# Tuning a minibinder against a Paenibacillus helix-turn-helix protein

The surface this binder covers is mostly helical, with hydrophobic patches bordered by polar loops and charged side chains. It belongs to a helix-turn-helix domain-containing protein from Paenibacillus, and the 91-residue starting minibinder lays three helices against it.

Target: MINLKNIMVSIGQTIKNYRKKRGWSQEELGHQSGLHTTYIGKLERAEKVCSVEVLAKITESFEVSLTEFFSHIQSPNISESEERLLKITNEIRFMEKKEQERVLKIIELILEGY

Starting binder: SNKLIREAIQALINVLFRIFRLKEKLRNQELSEEEREQIIQQIEQLVDIFEWLAEQANYLLRRNGGDGDGDDAADILEILLAIFARILASH

Backbone model:
Amino acid sequence: MINLKNIMVSIGQTIKNYRKKRGWSQEELGHQSGLHTTYIGKLERAEKVCSVEVLAKITESFEVSLTEFFSHIQSPNISESEERLLKITNEIRFMEKKEQERVLKIIELILEGY
Amino acid sequence: SNKLIREAIQALINVLFRIFRLKEKLRNQELSEEEREQIIQQIEQLVDIFEWLAEQANYLLRRNGGDGDGDDAADILEILLAIFARILASH
């Protein structure tokens, strides 16, 4: 069962961290993302459930991908190994969809061997 | 849109690799009890993120209904869910 409260707290804190890093008020983020200022405040305080569509509007305002956004939830500082994982994920992202399926299937088979 | 579905899929892949790497770290017998507990807590958070993203991706796929590109994304999501289940089942 998904713990929606814990996810929304994590997402909200990360939104707030990115907003403050840019020096933006909640009003400025609202303007940049096309969301109401009060709604931004509720998301940051985990008082509203966030959809991935809403989150995408916010992450687009920060000019970061969903992948990068979730990379920072546990720590604002990315280790060298986490940077390597982000790079690998981006390489998979740019593959043709047939190649993506093949790479993921190979990973599944390797894990079956464990 | 197809773009958002692909971004959600890429985030799922990244989260899945992080869960795998953290479970591998738990095999290190030199970890302190505090370090072990921190890694377990990180895994639990990533599991919650994976499940939320997977539900969001599935919702987007169902809403787009019958799109050929959506069918391929659904195949990839199915593979990711299978890998996720195996990683969680491993000790």

All structures here are computed, so every effect on binding is a prediction rather than a measurement. Each variant is built from and compared with the best design so far, and its mutations carry forward only where stated. Residues belong to the binder unless marked as the target's.

## Asn14 to Ser

Asn14, on helix 1, touches target Thr67 and hydrogen-bonds to target Thr89. What does a shorter polar residue do?

Prediction: Predicted affinity falls. Serine only grazes target Thr67 and is probably too short to keep the hydrogen bond.

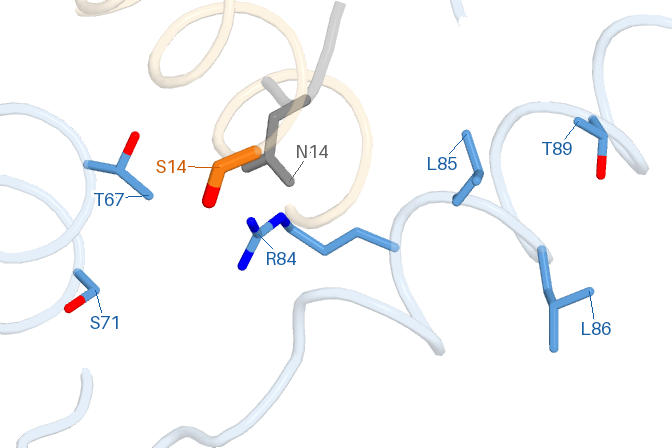
Asn14 to Ser, with the old side chain gray, the new one orange, and target residues including Thr67 and Thr89 blue. These views use one predicted model apiece and draw its polar contacts as dashes; the text follows the consensus of the predictions, so the two can differ.

## Arg21 to Gln, Ile83 to Glu

Arg21 on helix 1 rests against target Leu85, and Ile83 on helix 3 against target Glu108 and Leu111. What if both change?

Prediction: The pair is predicted to diminish binding. Neither new residue holds a contact, and the binder shifts. Glutamate may suit an acidic and a hydrophobic neighbor poorly, though either mutation could be responsible.

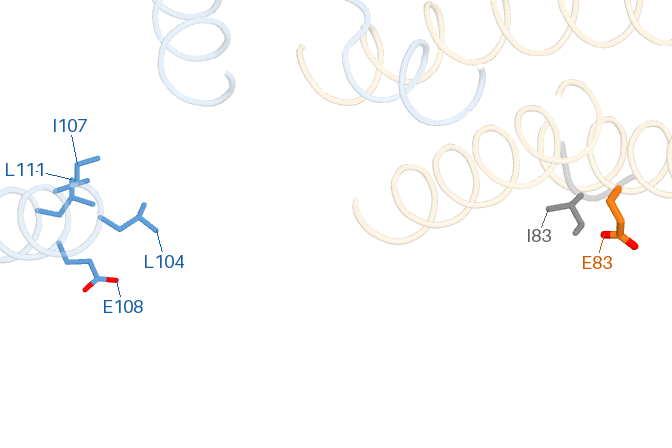
Ile83 to Glu near target Glu108 and Leu111.

## Ile13 to Tyr, Gln45 to Ser

Ile13 on helix 1 meets target Ile92 and Leu104. Gln45 on helix 2 hydrogen-bonds to target Ser10 and Gln74 and touches target Ile73. How do the replacements fare?

Prediction: Predicted affinity is lower. Tyrosine merely brushes target Ile107, while serine touches target Gln74 without either hydrogen bond. Both losses could contribute.

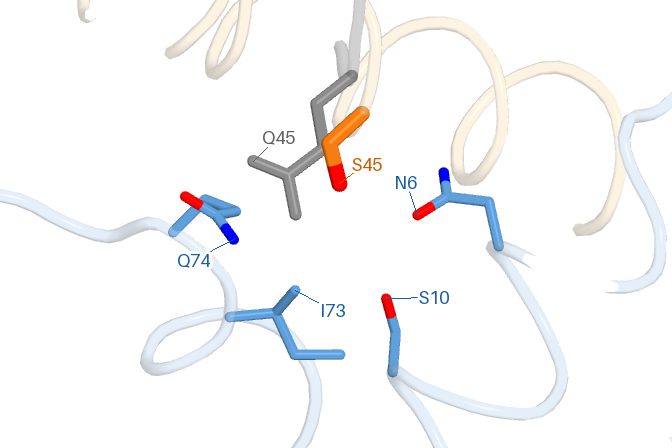
Gln45 to Ser near target Ser10 and Gln74.

## Asp48 to Pro

Asp48, within helix 2, leans on target Ile7. What happens with proline?

Prediction: Predicted affinity falls sharply. Proline skims target Asn3, Asn6 and Ile7, and Trp52 loses target Met8. Lacking a backbone amide hydrogen, proline likely disturbs the helix.

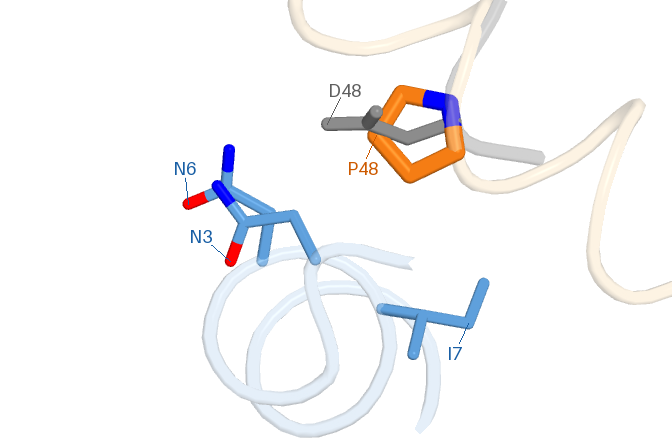
Asp48 to Pro beside target Asn3, Asn6 and Ile7.

## Gln45 to Leu, Asp75 to Tyr

Gln45 bonds to target Ser10 and Gln74, while Asp75 on helix 3 sits near the like charge of target Glu101. How do more hydrophobic residues compare?

Prediction: Predicted affinity is about the same. Leucine contacts target Asn6, Ser10, Ile73 and Gln74, and tyrosine lies against target Glu101. New packing and reduced repulsion may offset the lost hydrogen bonds.

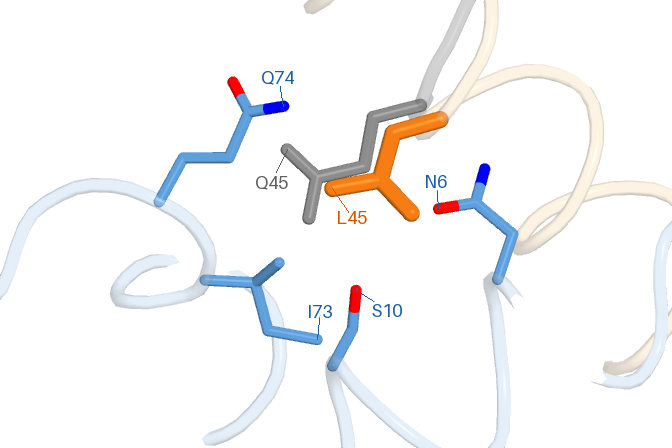
Gln45 to Leu among target Asn6, Ser10, Ile73 and Gln74.

## Leu4 to Phe, Leu53 to Val

Leu4 on helix 1 touches target Val52 and Glu53, and Leu53 on helix 2 touches target Phe70. What if one grows and the other shrinks?

Prediction: Predicted affinity is much lower. Phenylalanine reaches target Val52, Ala56 and Leu66, and valine keeps target Phe70. However, target Val52 loses its Trp52 contact and Gln56 hydrogen bond, suggesting a disrupted hydrophobic cluster.

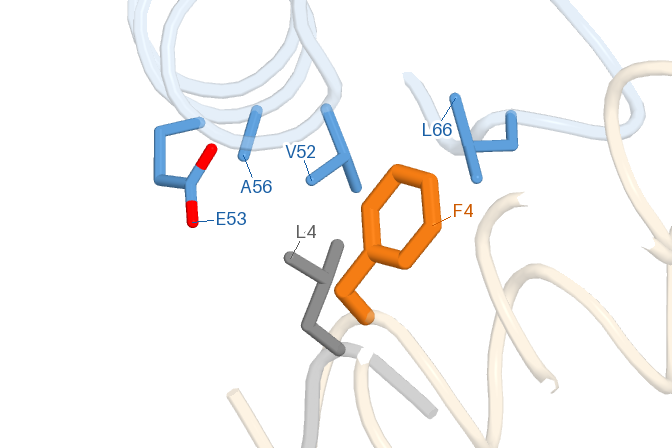
Leu4 to Phe near target Val52, Ala56 and Leu66.

## Ala11 to Leu, Ile79 to Met

Ala11 on helix 1 sits against target Leu66, its backbone hydrogen-bonded to target Thr67. Ile79 on helix 3 meets target Leu104. What do longer side chains bring?

Prediction: They are predicted to diminish binding. Leucine adds target Phe70 and methionine adds target Lys105, but Arg18 loses its hydrogen bonds to target Phe70 and Gln74. Bulk at position 11 may displace helix 1.

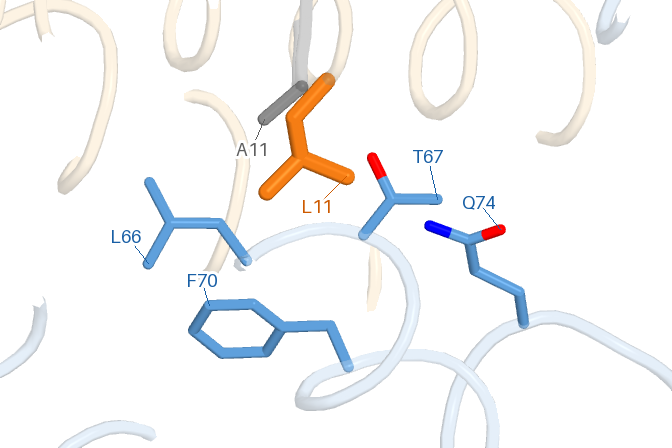
Ala11 to Leu beside target Leu66, Thr67 and Phe70.

## Ala8 to Ile

Ala8 on helix 1 just grazes target Leu66. How does a larger, branched residue fare?

Prediction: Predicted affinity rises, and Ile8 carries forward. It reaches target Val52, which Leu60 now leaves, and plausibly covers that hydrophobic spot more snugly.

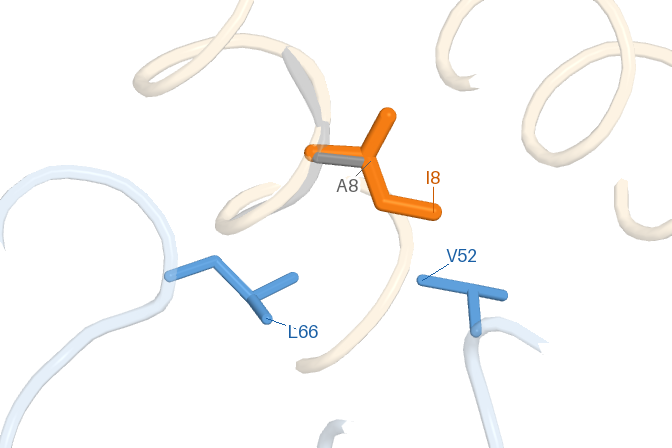
Ala8 to Ile near target Val52 and Leu66.

## Ala11 to Met

Ala11 still adjoins target Leu66 and Thr67. What does flexible methionine do on its own?

Prediction: It is predicted to diminish binding greatly. No reliable bound arrangement emerges, so contacts cannot explain the drop, but the leucine variant also hints at limited room.

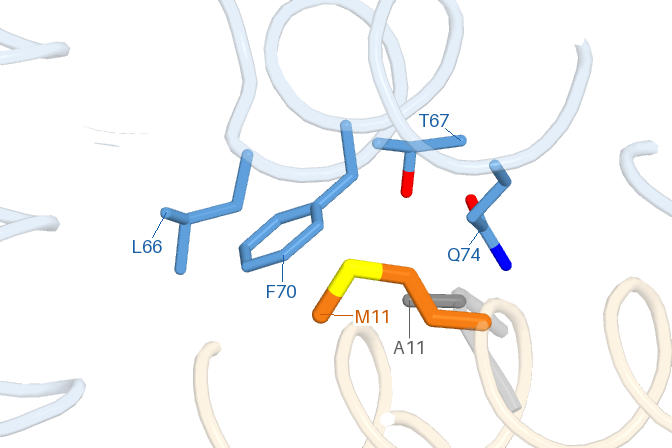
Ala11 to Met with target Leu66, Thr67 and Phe70.

## Leu46 to Ser, Ile87 to Thr

Leu46 on helix 2 contacts target Gln74, and Ile87 on helix 3 contacts target Leu111. What if both become small and polar?

Prediction: Predicted affinity falls. Neither replacement keeps a lasting contact, so lost packing at one or both sites is the likely cause.

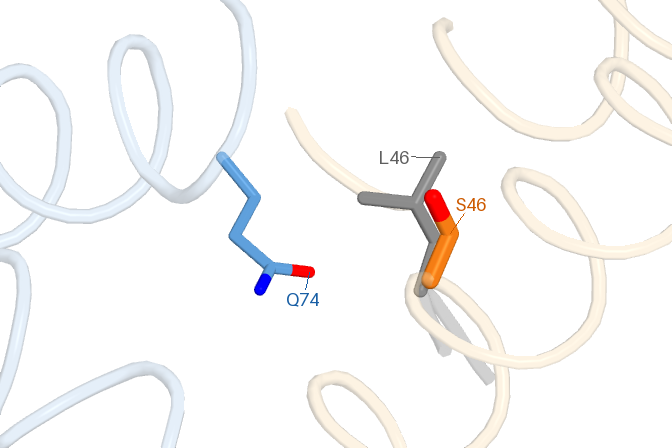
Leu46 to Ser near target Gln74.

## Gln45 to Asp, Gln56 to Val

On helix 2, Gln45 hydrogen-bonds to target Ser10 and Gln74, and Gln56 to the backbone of target Val52. What follows from replacing both?

Prediction: Predicted affinity is far lower, and the binder cannot be placed with confidence. Valine's side chain cannot hydrogen-bond and aspartate may be costly to bury, but either explanation is tentative.

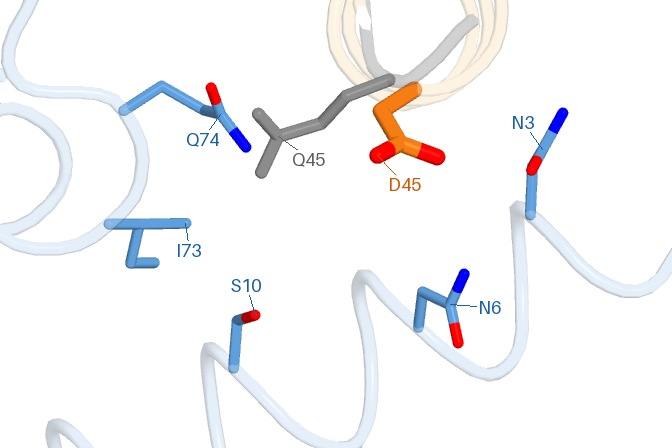
Gln45 to Asp with target Ser10, Ile73 and Gln74.

## Gln10 to Glu

Gln10 on helix 1 lies against target Arg93. What does a negative charge change?

Prediction: It is predicted to boost binding, and Glu10 is kept. Glutamate forms a salt bridge with target Arg93 and also touches target Thr67 and Thr89. Pairing opposite charges with little change in shape probably explains the gain.

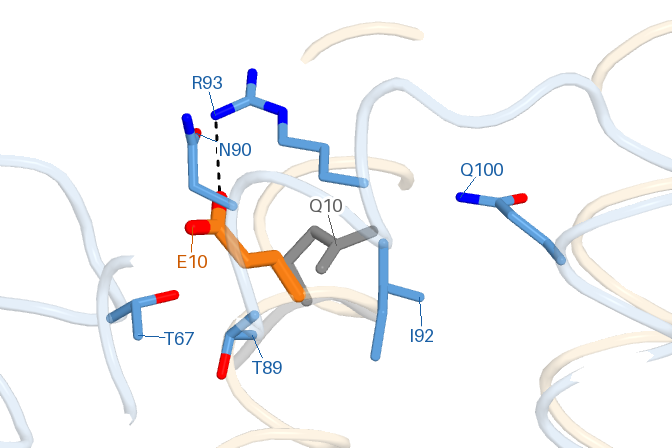
Gln10 to Glu near target Thr67, Thr89 and Arg93.

## Ala74 to Gly

Ala74 on helix 3 has no regular target partner. Does removing its methyl group matter?

Prediction: Predicted affinity hardly moves. Glycine also stays clear of the target, and any added flexibility seems tolerated.

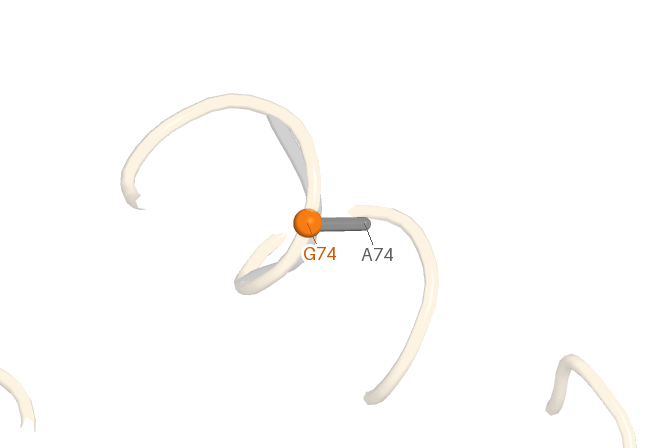
Ala74 to Gly, with no target residue nearby.

## Gln45 to Phe, Ile49 to Val

Gln45 bonds to target Ser10 and Gln74, while Ile49, one turn along helix 2, touches target Phe70 and Ile73. How does a ring beside a smaller neighbor fare?

Prediction: Predicted affinity is higher, and both mutations carry forward. Phe45 spans target Asn6, Ile7, Ser10 and the loop from Ile73 to Pro76, while Val49 keeps target Phe70. The binder shifts: Asn14 and Arg18 gain hydrogen bonds around target Ser71, and Glu10 loses its packing. The ring may bridge helix and loop while valine makes room, though this variant cannot separate their effects.

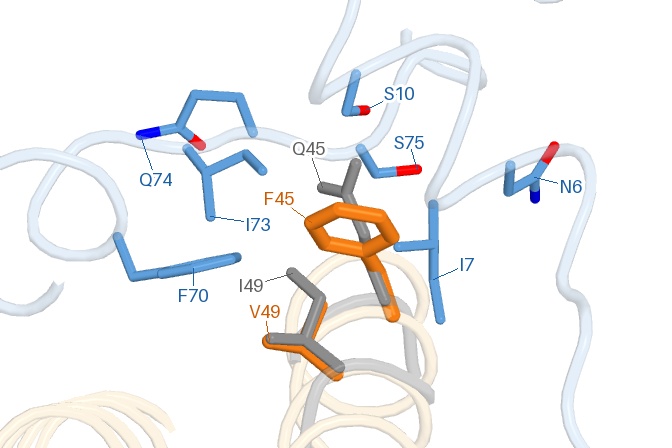
Gln45 to Phe and Ile49 to Val near target Ile7, Phe70 and Ile73, with the old binder overlaid on the new pose.

## His91 to Asn

His91 ends the binder in a loop, without a lasting target contact. What does asparagine do?

Prediction: Predicted affinity is essentially unchanged, presumably because asparagine does not engage the target either.

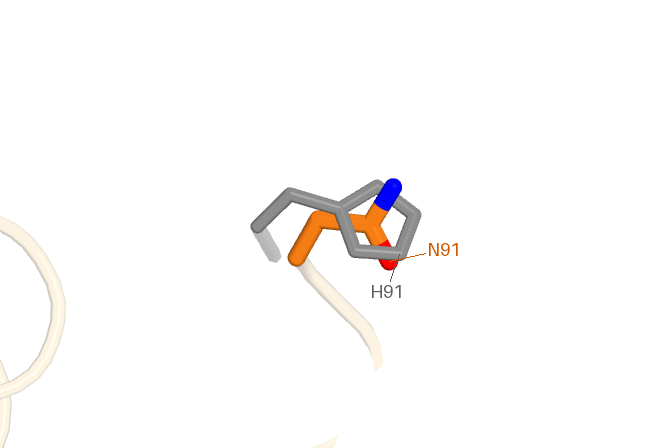
His91 to Asn, with no target residue in range.

## Glu78 to Gln

Glu78 on helix 3 lies outside the interface. Does its charge count?

Prediction: Predicted affinity holds level. Glutamine finds no partner either, so this charge appears dispensable.

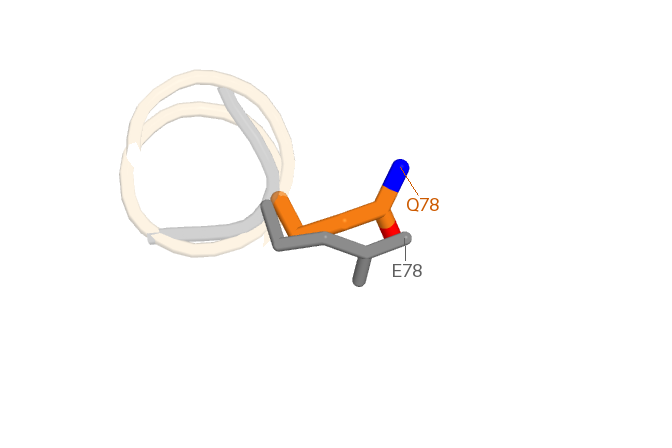
Glu78 to Gln, with no target residue close by.

## Gln42 to Asp

Gln42 on helix 2 hydrogen-bonds to target Gln74 and the backbone of target Ile73 and Ser75. What happens with a shorter, acidic residue?

Prediction: Predicted affinity stays about the same, although aspartate loses these bonds. The contacts do not explain this, but exposed hydrogen bonds often add little because water competes for them.

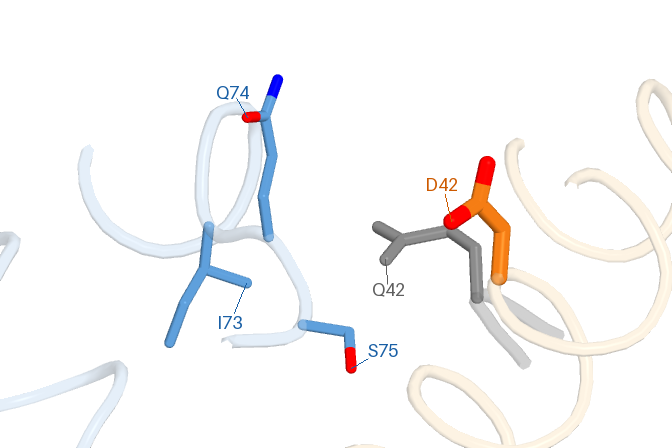
Gln42 to Asp beside target Ile73, Gln74 and Ser75.

## Gln42 to Asp, Ala74 to Gly

Gln42 bonds to the target's loop, while Ala74 has no partner. How do these mutations behave together?

Prediction: Predicted affinity again changes little. Neither new residue engages the target, and Phe45 loses target Pro76, apparently at little cost.

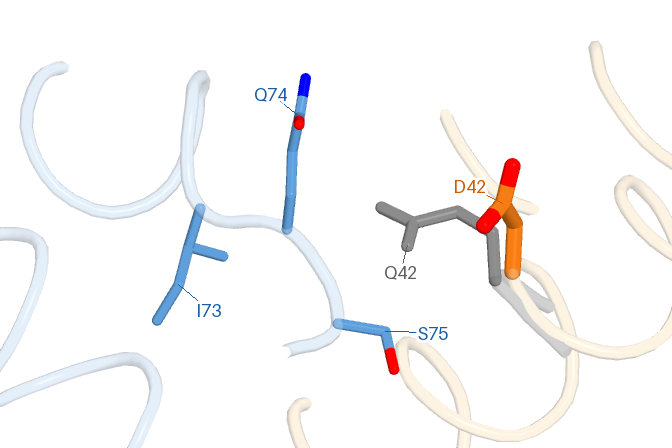
Gln42 to Asp in the paired variant, near target Ile73, Gln74 and Ser75.

## Phe45 to Asn

Phe45 lies between target Asn6, Ile7 and Ser10 and the target's Ile73 to Pro76 loop. What if an amide replaces the ring?

Prediction: Predicted affinity falls. Asparagine only brushes target Gln74, and the binder shifts. Glu10 regains its packing, but Asn14, Arg18 and Gln42 lose hydrogen bonds. With Val49 unchanged, this suggests the ring itself matters.

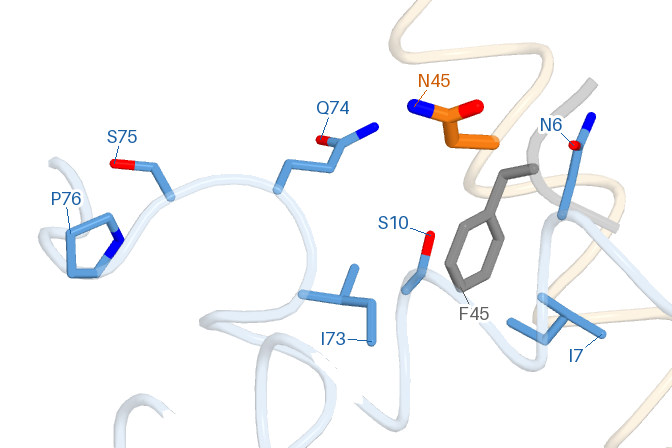
Phe45 to Asn among target Ile7, Ser10, Gln74 and Pro76.

## The final design

The best design overall carries Ala8 to Ile, Gln10 to Glu, Gln45 to Phe and Ile49 to Val. Its predicted affinity is far higher than the starting binder's, and its interface is modeled with confidence.

Final binder: SNKLIREIIEALINVLFRIFRLKEKLRNQELSEEEREQIIQQIEFLVDVFEWLAEQANYLLRRNGGDGDGDDAADILEILLAIFARILASH

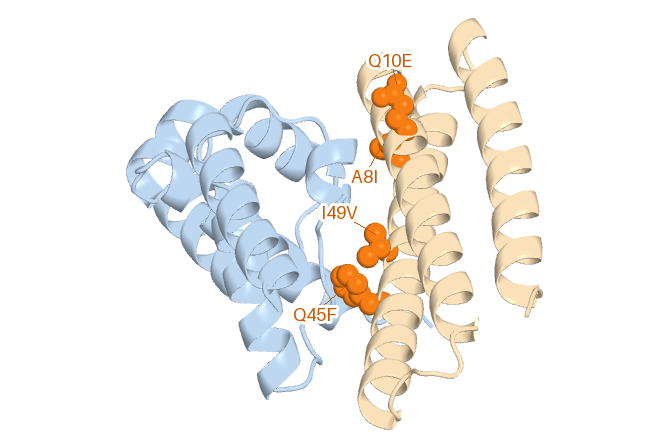
The final complex, with the target pale blue, the binder pale orange and the mutated side chains as orange spheres.

## What this target wants

The predictions favor hydrophobic cover from helices 1 and 2. Leu4, Ile8 and Trp52 surround target Val52, while Val49 and Leu53 meet target Phe70. Position 45 does best with phenylalanine, alongside Val49, and variants carrying serine, aspartate or asparagine there all have lower predicted affinity. Position 11 appears to need a small residue such as alanine.

Polar contacts frame this core. Asn14 hydrogen-bonds to target Ser71, Arg18 and Gln56 bond to the target's backbone, and Arg63 pairs with target Glu53. Glu10 raises predicted affinity when introduced, but neither it nor helix 3 holds a steady contact in the final model. Positions 42, 74, 78 and 91 tolerate the mutations tried.

The predictions argue against proline at position 48, bulk at 11 and shortening Asn14 to serine. Less certainly, since those mutations come in pairs, they also discourage disturbing Trp52 and Gln56 around target Val52 or swapping hydrophobic contact residues for polar ones.